# Fitting a nanobody to a strand and loops of flavodoxin

How can a binder match a surface where nonpolar side chains sit among hydroxyls, backbone groups and charges? Covering carbon is generally favorable, but each polar group taken out of water needs a new partner. A nanobody faces this problem on the target here, a flavodoxin from Actinomycetes.

Target sequence: MSTPNTSGSSVLVAYYSAQGHTRMVAEAIAQALGADTFVLTPAEPYSEADLDYNDPGSRVSKEHDDPDSRNVKLVSTTPDGFADYRTVLIGYPVWWDEASWVLDDFVRQNDFSGKTVVPFCTSYSAPVGTSASRLAALATTGDWQPGTRLEAAAGTSAIGAWLRRIGVE

Starting nanobody: EVQLLESGGGEVQPGGSLRLSCAASGFQVSTSALSWYRQAPGKQREWVSVILKNGDTRYAESVKGRFTISRDNAKNTLYLQMSSLRAEDTAVYYCAKITIERSEVRYYWGQGTLVTVKP

Predicted complex (target, then binder):
Amino acid sequence: MSTPNTSGSSVLVAYYSAQGHTRMVAEAIAQALGADTFVLTPAEPYSEADLDYNDPGSRVSKEHDDPDSRNVKLVSTTPDGFADYRTVLIGYPVWWDEASWVLDDFVRQNDFSGKTVVPFCTSYSAPVGTSASRLAALATTGDWQPGTRLEAAAGTSAIGAWLRRIGVE
Amino acid sequence: EVQLLESGGGEVQPGGSLRLSCAASGFQVSTSALSWYRQAPGKQREWVSVILKNGDTRYAESVKGRFTISRDNAKNTLYLQMSSLRAEDTAVYYCAKITIERSEVRYYWGQGTLVTVKP
């Protein structure tokens, strides 16, 4: 039994934001598209100390050093009405040149068949297409597009131009 | 409407045990992720433990092995069994319901119950 989404939108912006930068971009994208949003929320929250990549004892640093420790569970992996979305934009910060592994359960646990998937990130790391390849491999389904690195300060004009360029608008 | 009411706090000696309860109304505890948080005087509220809809549990490193989160679906109640208590466990403990609604993570909080571990 499927649960319909509340807005009737065919576009979802799913994202994880560690320090607010990805949230700012994701909210602007959702506003431009009239899209629904879904906040990926770790069941074990990352504290400010956990996110200190300069501290080798921090949670994020230990997870970077030992990938087997990256089993990050989410409060919820699947938004209501997920089957109804035709386009899913996936936003994340980049951690050590990879998409944040907070995303892994979302892409692993959901079926993206018949959907266009558009990754975007908010870092100065390698192009999103390179950083998103691991997520696409975990998902195994979906029409994954080359994404874009977006700055948190990107204005509505730059976001709108990007959305027109990739054909989502 | 969603309401959460904590009980079971009190004073305890170091090494002692307490069981906290959180009576829920307005939703079924089996359908939500539920957490315990705590706030010591002068500190930020910190996460303690979560039980997910499917029954999976997670714990903050500072309490792992000493605290156990559980729920009783028939009584619609969340529990935190605390053992081997230490002075640094002194705090007001809050239960929380976490939902994701239209772009927002929304927390519903109880009023809290005070746990004091004597020095």

Every structure here is modelled, and every verdict on binding is a prediction drawn from those models, not a measurement. Each round compares one replacement in the binder with the template, the best design so far. Numbering is sequential along each chain and follows no antibody scheme.

## CDR3 and CDR2 across the site

Could Ile98 to Tyr cost the binder some of its grip on the target? Yes, the predicted grip loosens greatly. In the template, this CDR3 isoleucine rests against the target's Val75, while the tyrosine variant has no reliable bound position. A broad ring tipped with a hydroxyl probably fits poorly where aliphatic side chains meet, and the binder keeps Ile98.

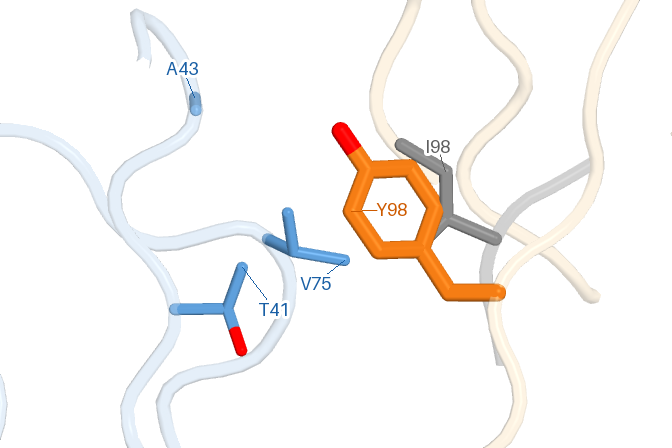
Ile98 to Tyr is shown with the old side chain gray, the new one orange, and the target's Thr41, Ala43 and Val75 blue. These views use one predicted model apiece and draw its polar contacts as dashes; the text goes by what most predictions agree on, which may be fewer bonds.

Would you rate Tyr59 to Lys as positive, negative or null for affinity? Null, most likely, by the prediction. This CDR2 tyrosine only grazes the target's Glu44, and lysine makes no lasting contact despite its complementary charge. There seems to be little to lose here, and the template stays as it is.

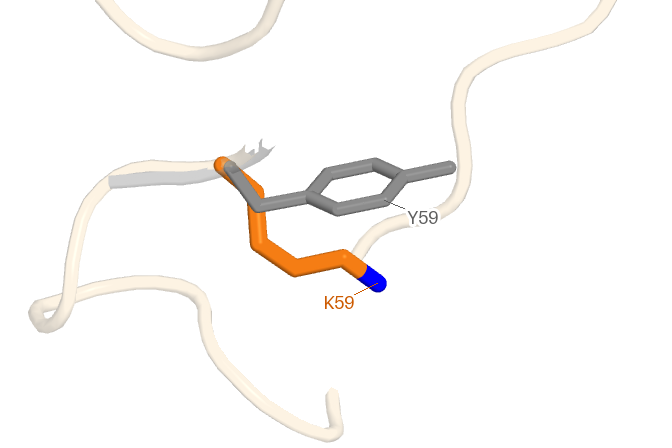
Tyr59 to Lys is shown with no target residue near enough to draw.

Would you expect Val105 to Phe to help this binder engage the target? No, it is predicted to hinder engagement severely. The CDR3 valine lies against the target's Val39 and Thr41, but with phenylalanine no convincing complex forms. The rigid ring may be hard to accommodate against these residues, so valine stays.

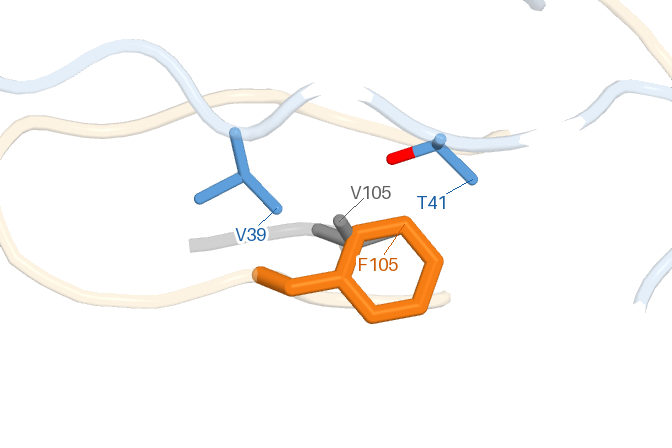
Val105 to Phe appears beside the target's Val39 and Thr41.

Could Val50 to Glu weaken the binder's hold? Yes, the modelled hold is far weaker. This CDR2 valine touches the target's Ala43, and the glutamate variant cannot be placed with confidence. Alanine's methyl group offers a carboxylate nothing in return for lost water, and the target's nearby Glu44 may add repulsion. The template keeps valine.

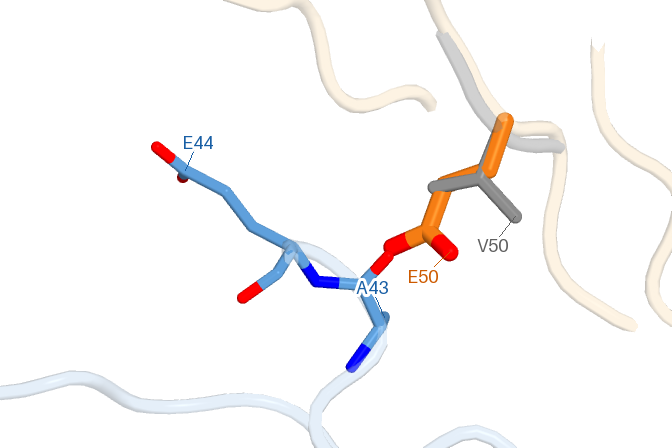
Val50 to Glu is laid onto the earlier design's pose, beside the target's Ala43 and Glu44.

## CDR3 at the target's Thr37 and Phe38

Is Ile100 to Val positive, negative or null for affinity? Positive, according to the prediction. Isoleucine contacts the target's Phe38, whereas valine, one carbon smaller, meets its Thr41 and Val75 as well. Nearby, the binder's Arg102 gains contact with the target's Asn5, and the binder's Ser103 forms new hydrogen bonds to the backbone of the target's Thr37. The smaller side chain apparently lets the loop settle closer, and this variant becomes the template.

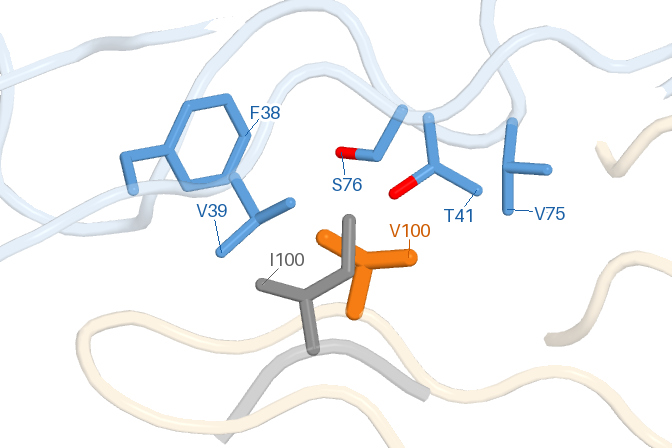
Ile100 to Val is shown among the target's Phe38, Val39, Thr41, Val75 and Ser76.

Should Ser103 to Ala help the binder engage? No, computed engagement is much poorer. Serine hydrogen-bonds to the backbone of the target's Thr37 through both its own backbone and its hydroxyl, while alanine merely brushes that residue. The binder's Arg102 also leaves the target's Asn5, although the binder's Val105 picks up the target's Thr41. The hydroxyl probably helps fasten the loop to the strand, and serine is retained.

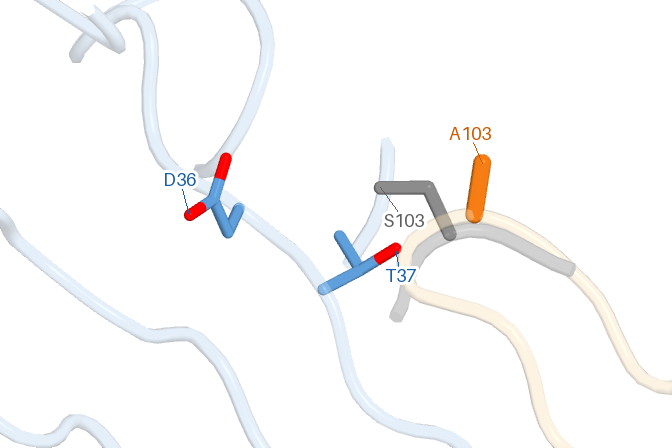
Ser103 to Ala appears next to the target's Asp36 and Thr37.

## CDR2 near the target's Lys73

Might Arg58 to Leu cost the binder some grip? No, the predicted grip tightens. Arginine lies against the target's Lys73, bringing positive charges together. Leucine keeps that contact without the charge and also reaches the target's Ala43. Relief of repulsion and added nonpolar contact may both contribute, and Leu58 joins Val100 in the template.

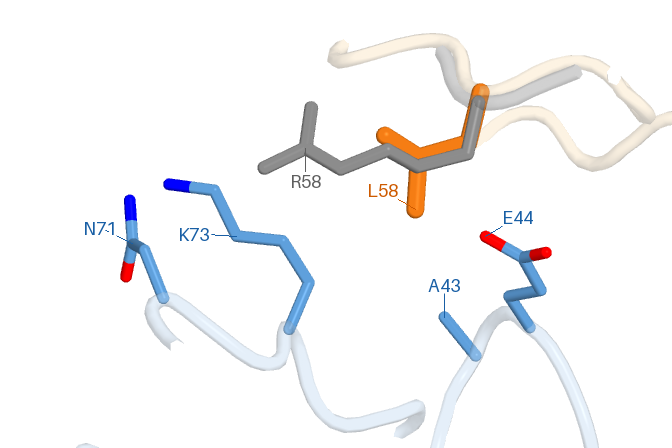
Arg58 to Leu is shown with the target's Ala43, Glu44, Asn71 and Lys73.

## Between the target's strand and its Val75 loop

How would you rate Val100 to Lys for affinity: positive, negative or null? Strongly negative, by the prediction. Valine nestles among the target's Phe38, Thr41 and Val75, and lysine leaves the binder without a dependable placement. A long, charged side chain probably suits neither the size nor the largely nonpolar lining of this space. Valine stays.

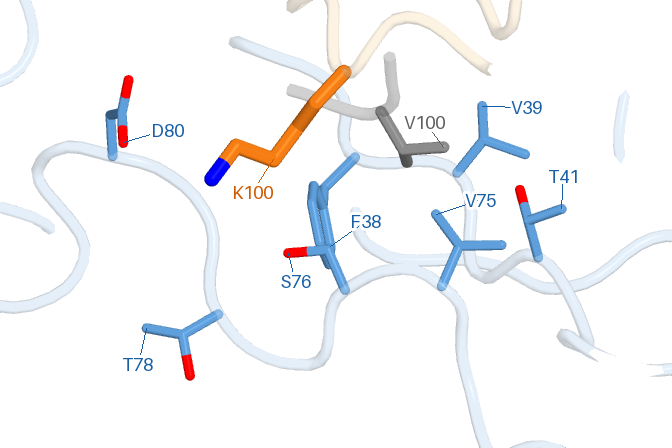
Val100 to Lys appears amid target residues including Phe38, Thr41, Val75 and Asp80.

Would you expect Ser103 to Gly to improve engagement? No, it is expected to hinder it. Glycine preserves the bond between its backbone and that of the target's Thr37, but has no hydroxyl to offer, and the binder's Arg102 loses touch with the target's Asp36. The surviving backbone bond may explain why glycine costs less than alanine. The template keeps serine.

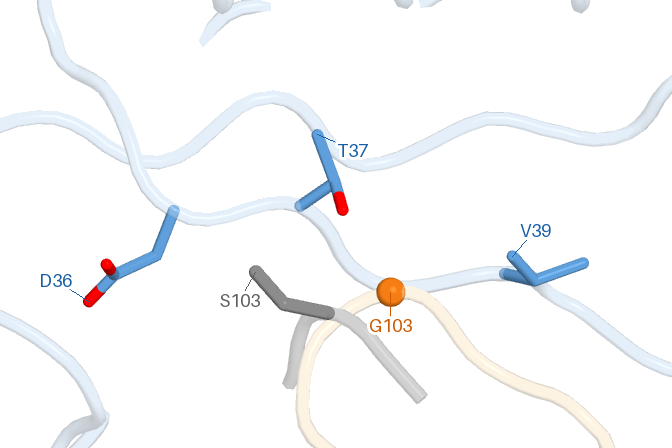
Ser103 to Gly is shown by the target's Asp36, Thr37 and Val39.

Could Val100 to Leu loosen the binder's grip? Yes, the modelled grip slackens. Leucine still meets the target's Phe38 and Val75, but trades its Thr41 for its Ser76. The binder's Ser103 also loses its backbone pairing with the target's Thr37. Other shifts look favorable: the binder's Arg102 gains a salt bridge to the target's Asp36, and the binder's Glu101 no longer crowds the like charge of the target's Asp80. The larger side chain seems to displace the loop enough to outweigh these gains, so valine remains.

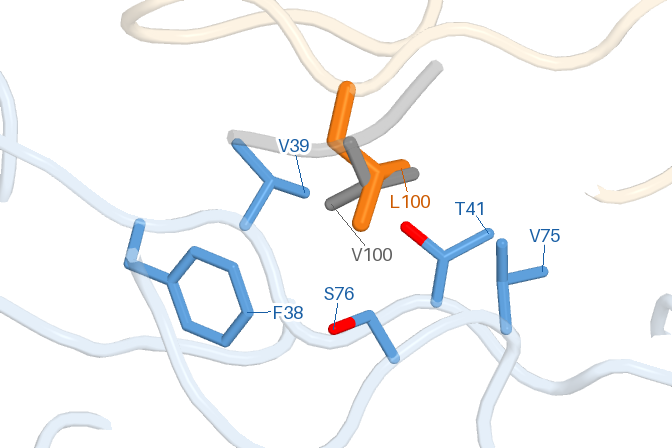
Val100 to Leu appears among the target's Phe38, Val39, Thr41, Val75 and Ser76.

Does Leu52 to Ile count as positive, negative or null for affinity? Negative, most likely, in the model. This CDR2 leucine covers the target's Ala43, whereas isoleucine contacts the target's Lys73. The binder's Ala33 gains contact with the target's Val75, but the binder's Ser103 again loses its backbone pairing. Moving the side chain's branch point may shift how the whole nanobody sits, and leucine is kept.

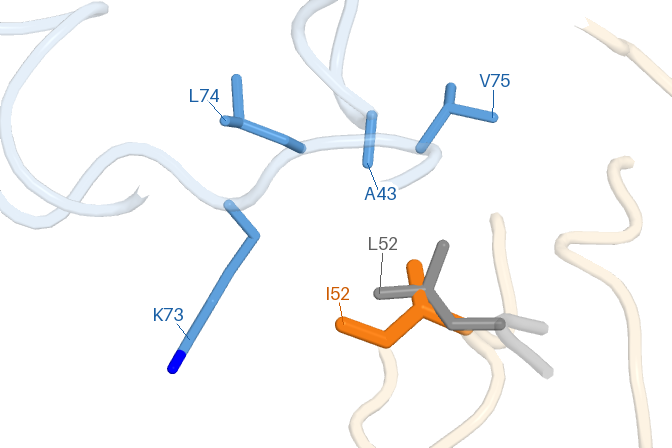
Leu52 to Ile is shown with the target's Ala43, Lys73, Leu74 and Val75.

## CDR3 along the target's Asp36 to Thr41

Would Val105 to Arg help this binder engage the target? Yes, it is predicted to help. In the current template, valine touches only the target's Val39. Arginine keeps that contact, lies against the target's Thr41 and hydrogen-bonds to it. The binder's Val100 also reaches the target's Ser76, and the binder's Glu101 meets the target's Pro79 and Asp80. Unlike phenylalanine, a flexible chain with a polar end can apparently follow this surface and satisfy the threonine. Arg105 enters the template.

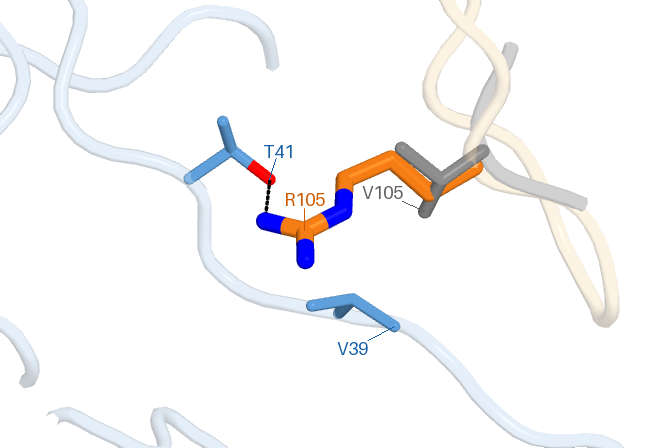
Val105 to Arg appears beside the target's Val39 and Thr41.

Could Arg102 to Lys cost the binder some of its hold? No, the predicted hold stays about as before. Both side chains rest against the target's Asp36, but lysine lacks arginine's hydrogen bond to the target's Asn5. That bond seems to contribute little, and the template is unchanged.

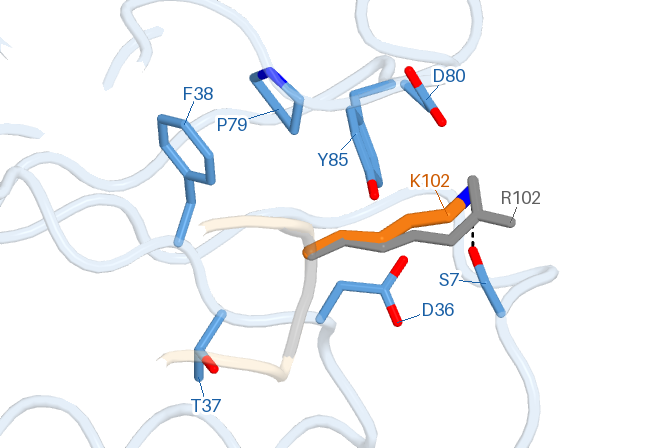
Arg102 to Lys is shown near target residues including Asp36, Phe38, Asp80 and Tyr85.

Would you call Arg105 to Asn positive, negative or null for affinity? Most likely null, as computed. Asparagine preserves both the contact with the target's Val39 and the hydrogen bond to its Thr41. This suggests that arginine's length and positive charge are dispensable, though the template keeps it.

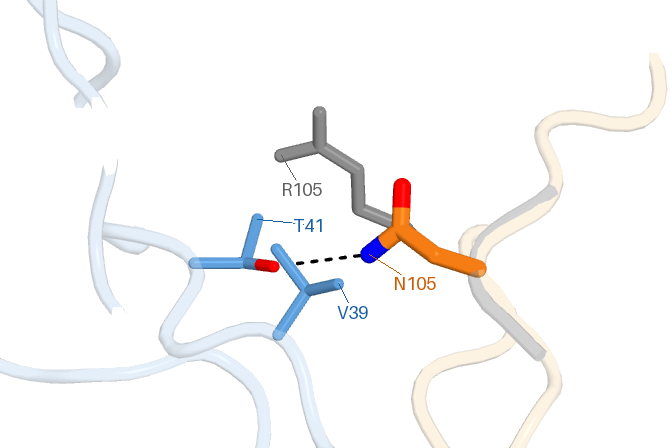
Arg105 to Asn is shown against the target's Val39 and Thr41.

Do you expect Arg105 to Glu to aid engagement? No, predicted engagement falls sharply. Glutamate still touches the target's Val39, bonds to its Thr41 and even adds a salt bridge to its Arg23, so these contacts do not explain the result. Elsewhere, the binder's Val100 loses the target's Thr41, and the binder's Glu101 loses its hold on the target's Pro79 and Asp80 backbone. A negative charge may unsettle the loop on this acidic target, and arginine stays.

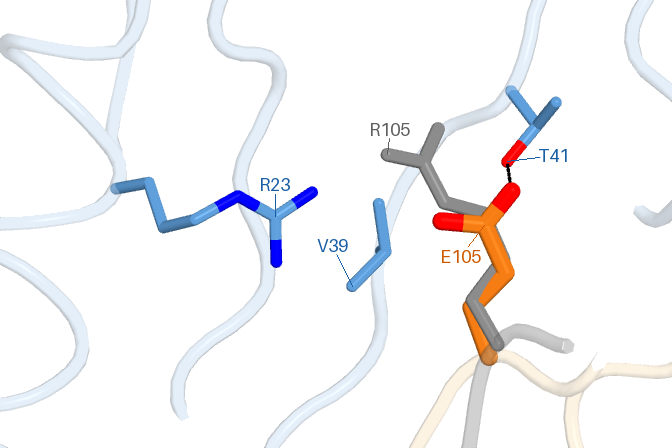
Arg105 to Glu appears with the target's Arg23, Val39 and Thr41.

## The interface as a whole

The best design combines Arg58 to Leu, Ile100 to Val and Val105 to Arg. It is predicted to bind far better than the start, with a confidently modelled interface.

Final nanobody: EVQLLESGGGEVQPGGSLRLSCAASGFQVSTSALSWYRQAPGKQREWVSVILKNGDTLYAESVKGRFTISRDNAKNTLYLQMSSLRAEDTAVYYCAKITVERSERRYYWGQGTLVTVKP

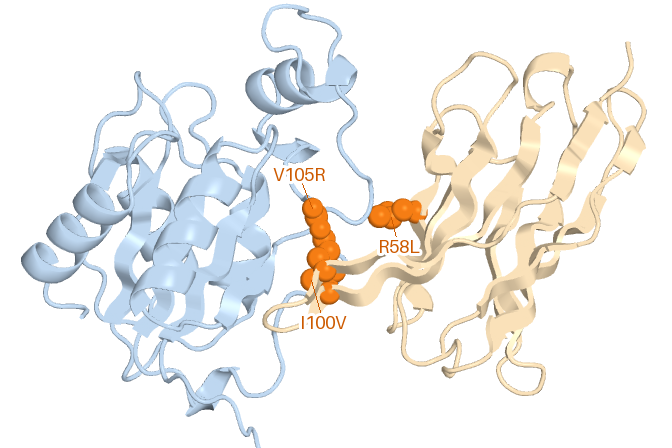
The whole final complex shows the target in pale blue and the binder in pale orange, with side chains that differ from the start as orange spheres.

The predictions favor aliphatic side chains of the proper shape over the target's nonpolar patches. The binder's Val50, Leu52 and Leu58 gather around the target's Ala43, while the binder's Ile98 and compact Val100 together cover the target's Val75 and Phe38. The binder's Trp47 also rests on the target's Glu44 and Pro45, and the binder's Asp56 forms a salt bridge with the target's Lys73, though no round tests either position.

Along the strand, the predictions favor hydrogen bonding: serine at binder position 103 for the backbone of the target's Thr37, and arginine or asparagine at binder position 105 for the target's Thr41. Binder positions 59 and 102 tolerate lysine. On the binder, the predictions advise against glutamate at 50, isoleucine at 52, arginine at 58, tyrosine at 98, the larger isoleucine, leucine or lysine at 100, loss of the hydroxyl at 103, and phenylalanine or glutamate at 105.